Redesigning a minibinder against a MazF toxin

The target is the transcriptional modulator of MazE/toxin MazF from the Parcubacteria group.

Target sequence: MGILNYIPERGDIVKLDLSPTKGHEQSGYRPMLVVTLKKYNHLSGLMLICPITRTVRDGMFEVLINTAKARGVALSDQIRTIDWKARKVKYIGKAPHETVAEVCYKLGLLIKGE

Starting minibinder, 68 residues: NPPPLTEDDISDEEMMRMIGEARREAAEIVRRIREAAGGSLSDEELYEKYLIISMILHSLAVDRKLAQ

Computed backbone of the complex, before any changes:
Amino acid sequence: MGILNYIPERGDIVKLDLSPTKGHEQSGYRPMLVVTLKKYNHLSGLMLICPITRTVRDGMFEVLINTAKARGVALSDQIRTIDWKARKVKYIGKAPHETVAEVCYKLGLLIKGE
Amino acid sequence: NPPPLTEDDISDEEMMRMIGEARREAAEIVRRIREAAGGSLSDEELYEKYLIISMILHSLAVDRKLAQ
């Protein structure tokens, strides 16, 4: 794994050191699913992430994560933007493409349901 | 048949164009949100919505392009 020049890619499961921001709904140290594509992340210095939790409530915006390195659900309705160059980001695993596509689909529903 | 397209097959120029399109669409959506909210949302809240929506729209647009 290329650790020295890591650029987050869509589907990566990462841990990062989040400082408190405006909300506190996801502060702390937990795995996050990277939603935005590598080229976007590289060019912009930003990425979208959503938290992964082991607590499954079968909610509409929960997306199953069942990989060798992570089990639980991605919370697609709790996304946030992150400046990944300003933070220490550690790769821990990878979700299938279909999982991330489902997250993106559900995010599209949230935009329409505002 | 050739292999499916990947994000590496999208040039930086095309990627920036797609980002710009997503941003314009996000700005329109946020404008409607601002109107519906009747001034109850701050400029900071609206900008945060704009960023998130633009990034979602961009991701969806790339998925459509790669799936053809």

All structures and binding effects described here are computational predictions, not measurements.

The first design is I19M+M55K. In the starting binder, Ile19 on the first helix rests against the target's Tyr40, and Met55 on the second helix lies against its Thr36, Tyr40, Leu46, Met47 and Leu48. This variant is predicted to bind less tightly than the starting design, which remains the running best. The model cannot place it on the target with confidence, so its contacts are unknown. A charged lysine could be costly on such a greasy patch, but the two substitutions are not tested separately here.

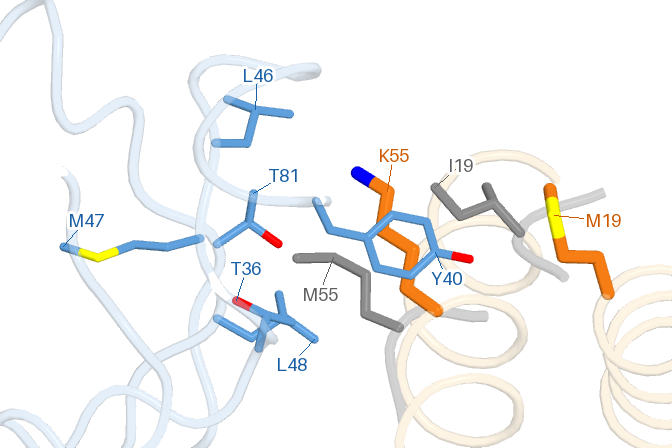
I19M+M55K near the target's Tyr40, Leu46, Met47 and Leu48, with old side chains in gray, new ones in orange and target residues in blue. Only one of the repeated predictions is pictured each time, with dashes for its possible hydrogen bonds; the discussion ignores those that don't recur across predictions.

Next comes M55F, which puts an aromatic ring in place of the methionine on that same patch. The predicted result: a worse binder, again with no reliable placement on the target. Phenylalanine keeps the position hydrophobic, so the trouble may be its rigid bulk.

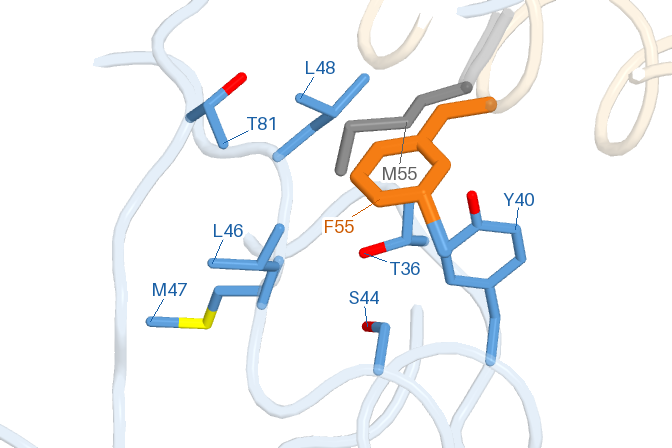
M55F beside the target's Thr36, Tyr40, Leu46 and Leu48.

S59M changes a serine on the binder's second helix that only grazes the target's Arg10, Val35, Thr36 and Cys104. The substitution is predicted to boost affinity greatly, and this design becomes the running best. Met59 packs against the target's Cys104 and Leu107. The binder's Leu60 shifts from Cys104 to Gly108, and its Met16 picks up the target's Leu43. A long, flexible, nonpolar side chain probably fills space that serine left empty.

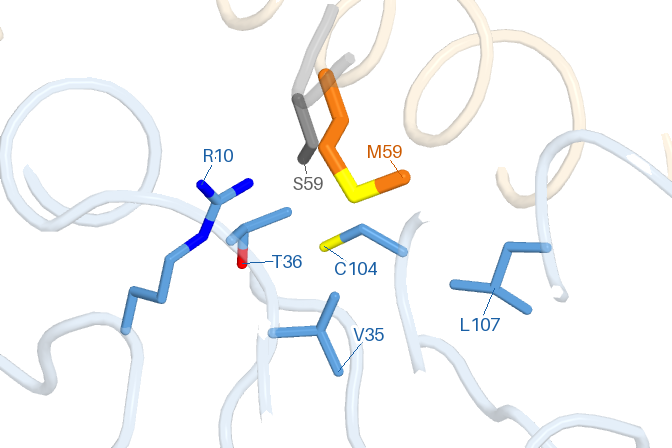
S59M among the target's Arg10, Val35, Cys104 and Leu107.

D12T replaces an aspartate on the binder's first helix that forms a salt bridge with the target's Lys39 and touches its Leu43. Applied to this binder, it is predicted to be about neutral, and Asp12 stays. Threonine keeps the Leu43 contact but loses the salt bridge, with small packing shifts elsewhere. This charge pair seems dispensable, as pairs exposed to water often are.

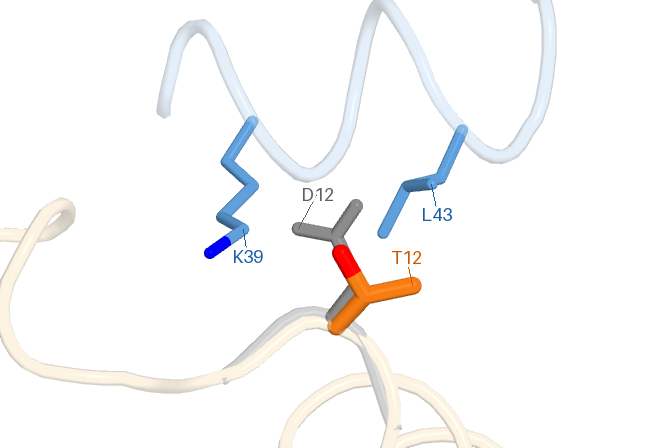
D12T next to the target's Lys39 and Leu43.

D63K reverses the charge of an aspartate on the binder's second helix that pairs with the target's Arg10. The mutant is expected to bind far less avidly than the running best. Lys63 finds no steady partner, and the binder's Met59 slides from the target's Leu107 toward Val35 and Thr36. The likely cause is that an attraction has been traded for a positive charge near an arginine.

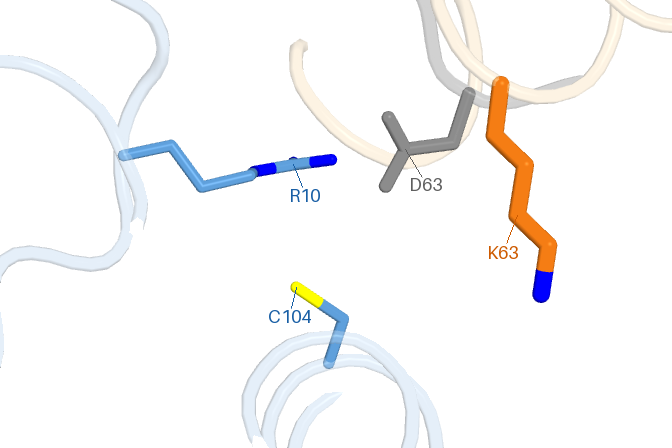
D63K with the target's Arg10 and Cys104.

E48F alters a glutamate on the binder's second helix that has no lasting contact with the target. Taken alone, this variant is predicted to bind less tightly than the running best. Phe48 makes no lasting contact either, so the contacts do not explain the loss.

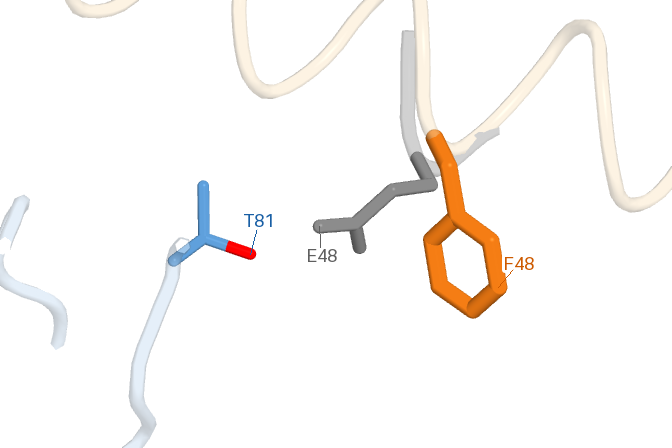
E48F and the target's Thr81.

P4S+I19M changes a binder loop proline with no steady target contact, along with the isoleucine on the target's Tyr40. The computed result: a better binder, and the new running best. Ser4 stays clear of the target, and Met19 still lies against Tyr40. The binder's Met59 gains the target's Val35, while its Met16 and Leu60 lose their contacts. Neither substitution can claim the credit alone, but methionine is evidently acceptable at position 19, which points suspicion at Lys55 in the first design.

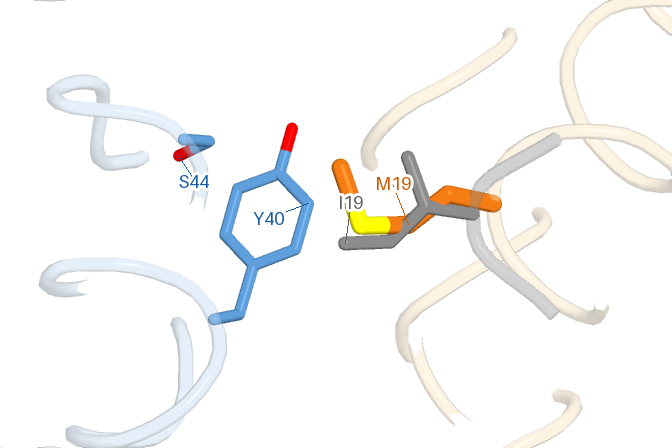
I19M beside the target's Tyr40 and Ser44.

M55F is now tried on the current running best, where Met55 touches the target's Tyr40, Leu46, Met47, Leu48 and Thr81. The substitution is predicted to compromise affinity severely. Phe55 reaches most of the same residues, trading Met47 for Thr36, but the binder's distant Glu7 loses a hydrogen bond to the backbone of the target's Lys39. The ring may be wedging the binder out of its preferred position.

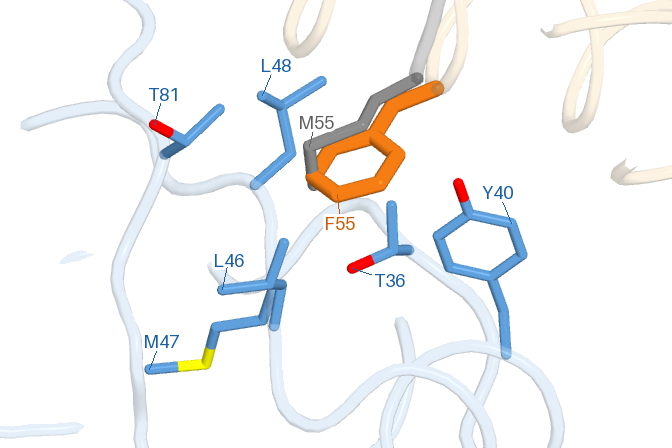
M55F against the target's Thr36, Tyr40, Leu46, Met47, Leu48 and Thr81.

E7Y+I33Y introduces two tyrosines. Glu7, in the binder's opening loop, lies on the target's Leu37 and hydrogen bonds to the backbone of Lys38 and Lys39, while Ile33 on the first helix just brushes the target's Glu114. The pair is predicted to be strongly detrimental to binding. Tyr7 keeps the Leu37 contact but neither hydrogen bond, and Tyr33 has no steady partner. A carboxylate is well suited to accepting bonds from backbone amides at the start of a helix, so losing it is a plausible cause, though I33Y may contribute.

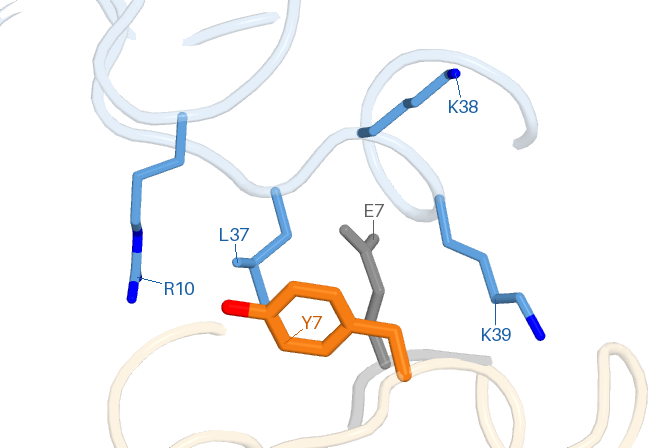
E7Y near the target's Leu37, Lys38 and Lys39.

H58N+R64E makes two changes on the binder's second helix, where His58 leans on the target's Tyr40 and Arg64 has no stable target contact. The mutant is expected to bind more avidly, and it takes over as the running best. Asn58 still leans on Tyr40, and Glu64 has no stable partner, so the contacts offer no clear explanation. A smaller residue at 58 or a more negative charge near the target's Arg10 could each help.

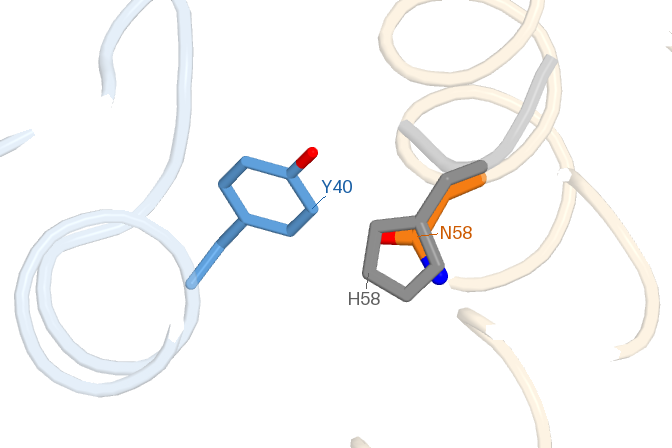
H58N against the target's Tyr40.

D63S swaps the binder aspartate that pairs with the target's Arg10 for a small, neutral side chain. This variant is predicted to bind far less tightly than the running best. Ser63 still hydrogen bonds to Arg10, but the salt bridge is gone, and the binder's Glu7 now sits near the like-charged Glu9 of the target. A neutral hydrogen bond appears to be a poor substitute for the charge pair.

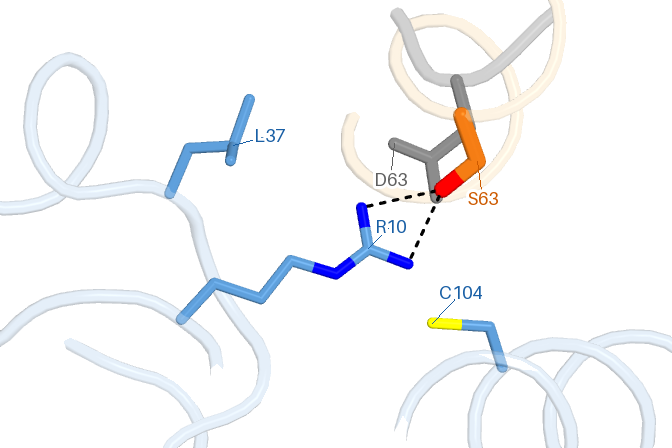
D63S with the target's Arg10, Leu37 and Cys104.

L57K+D63N changes the binder's Leu57, which skims the target's Ile111, and again replaces the partner of Arg10. The expected outcome: a much worse binder. Lys57 packs on Ile111, and Asn63 hydrogen bonds to Arg10. Asparagine has nearly the shape of aspartate without its charge, so the result fits a need for negative charge at 63, although Lys57 may share the blame.

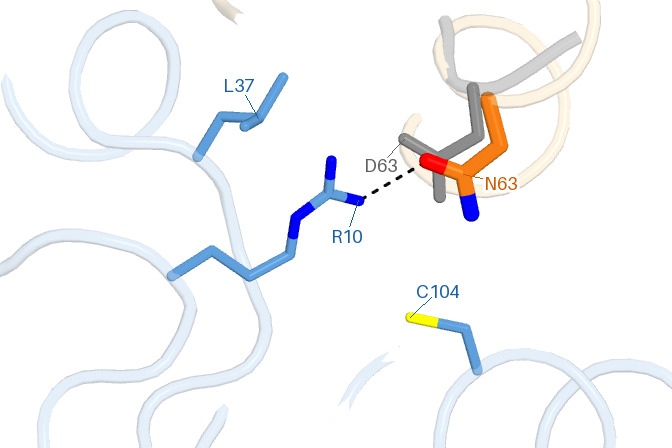
D63N with the target's Arg10, Leu37 and Cys104.

I52H+L60Y puts two rings on the binder's second helix. Ile52 makes only glancing contact with the target's Ile79 and Thr81, and Leu60 covers its Gly108. Together the substitutions are predicted to compromise affinity. His52 packs on Ile79, Tyr60 stays over Gly108, and the binder's Leu57 and Val62 gain contacts. The added packing does not account for the loss; perhaps one or both rings fit less comfortably than the aliphatic side chains did.

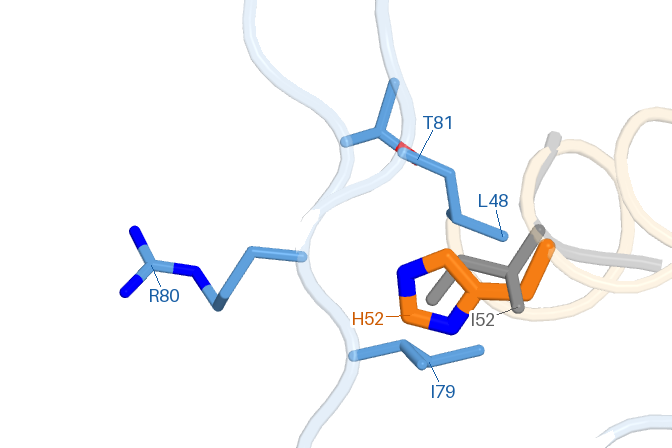
I52H among the target's Leu48, Ile79, Arg80 and Thr81.

I56L exchanges the binder isoleucine that sits on the target's Leu107 and Ile111 for its isomer. It is predicted to be roughly neutral for binding, and Ile56 is retained. Leu56 keeps Leu107 and turns toward the target's Leu48 and Ile79, while the binder's Leu57 and Leu60 take up Ile111. This hydrophobic surface seems to accept either shape as long as it stays covered.

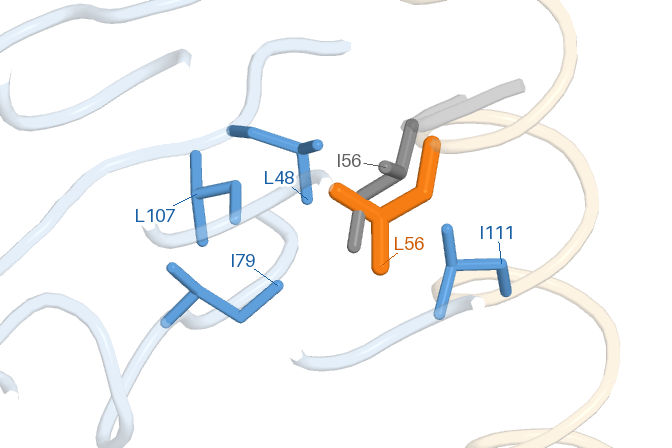
I56L among the target's Leu48, Ile79, Leu107 and Ile111.

N58H+M59S restores two of the binder's starting residues, replacing the asparagine on the target's Tyr40 and the methionine on its Cys104 and Leu107. The mutant is expected to bind much less avidly than the running best. His58 keeps the Tyr40 contact, but Ser59 hardly reaches its neighbors. Since S59M alone brought a large predicted gain, emptying that space again is probably the main cost.

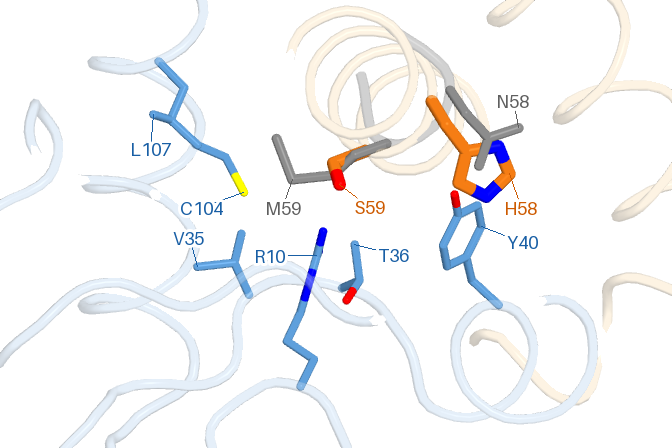
N58H+M59S near the target's Arg10, Tyr40, Cys104 and Leu107.

M55L+L66Y changes the binder methionine on the patch around the target's Tyr40 and Leu48, plus a leucine near the end of the second helix that grazes the target's Leu37. As modelled, this variant binds far less tightly than the running best. Leu55 keeps Tyr40, Met47 and Leu48 and adds Thr36, but loses Leu46 and Thr81. Tyr66 makes no steady contact. A branched side chain may be awkward at 55, though the effect of L66Y cannot be separated out.

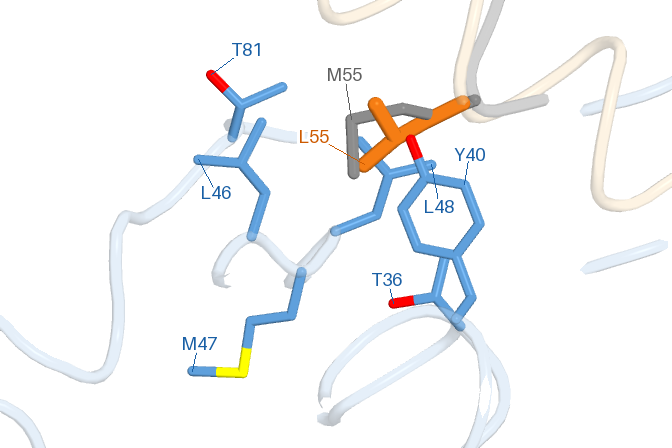
M55L beside the target's Thr36, Tyr40, Leu46, Met47, Leu48 and Thr81.

M55G removes the side chain that lies against the target's Tyr40, Leu46, Met47, Leu48 and Thr81. The predicted result: a better binder, and the new running best. Gly55 only skims Tyr40 and Leu48, but its neighbors engage: the binder's Leu51 packs on the target's Thr81, and its Ile52 packs on Arg80 and makes a backbone hydrogen bond to Thr81. Glycine usually destabilizes a helix, yet here it may let the helix settle closer to the target. Limited room would also fit the predicted losses in the designs with lysine, phenylalanine and leucine at this position.

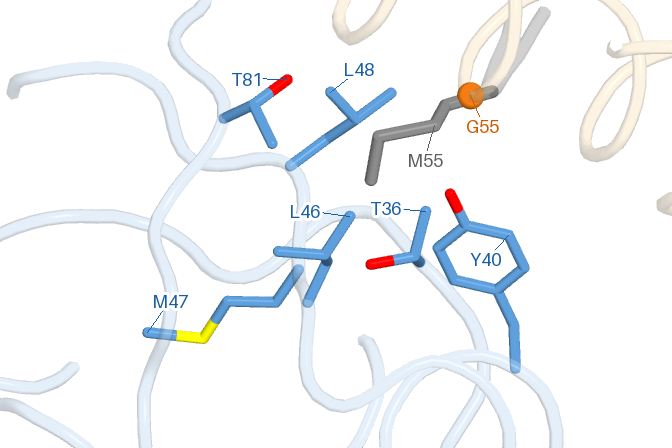
M55G beside the target's Tyr40, Leu46, Met47, Leu48 and Thr81.

That design is the best overall. It carries P4S+I19M+M55G+H58N+S59M+R64E, has a confidently modelled interface, and is predicted to bind far better than the starting binder.

Final sequence: NPPSLTEDDISDEEMMRMMGEARREAAEIVRRIREAAGGSLSDEELYEKYLIISGILNMLAVDEKLAQ

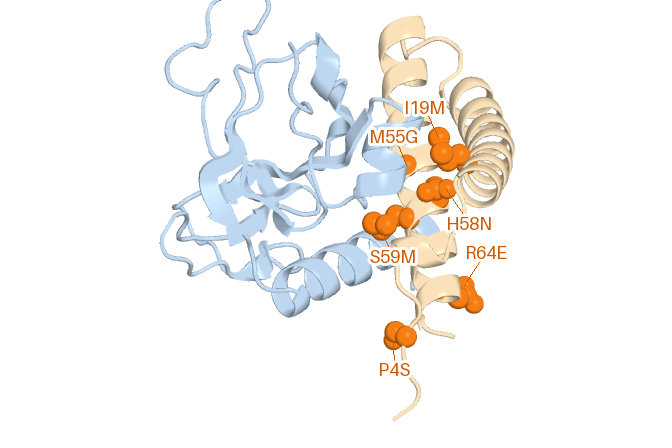
The final complex, with the target in pale blue, the binder in pale orange and the side chains that differ from the start as orange spheres.

For this target, the predictions favor a binder whose second helix offers a long nonpolar side chain at 59 for the target's Cys104 and Leu107, a negative charge at 63 for its Arg10, and minimal bulk at 55. Isoleucine and leucine serve about equally at 56, where they help cover the target's hydrophobic surface around Leu107. The binder's Leu51, Ile52, Ile53 and Leu60 complete that face.

Elsewhere, the favored binder places Met19 and Asn58 on the target's Tyr40, though each arrived with a second substitution. It also keeps Glu7 hydrogen bonded to the backbone of the target's Lys38 and Lys39, while the salt bridge from binder position 12 looks optional.

The predictions argue against a neutral or positive residue at 63, serine at 59, and phenylalanine at 48 or 55. With less certainty, because they were tested only in pairs, they also disfavor lysine or leucine at 55, tyrosine at 7, and rings at 52 and 60. The modelled gains suggest choosing side chains by the room available: more bulk at 59, and less just one helical turn away at 55.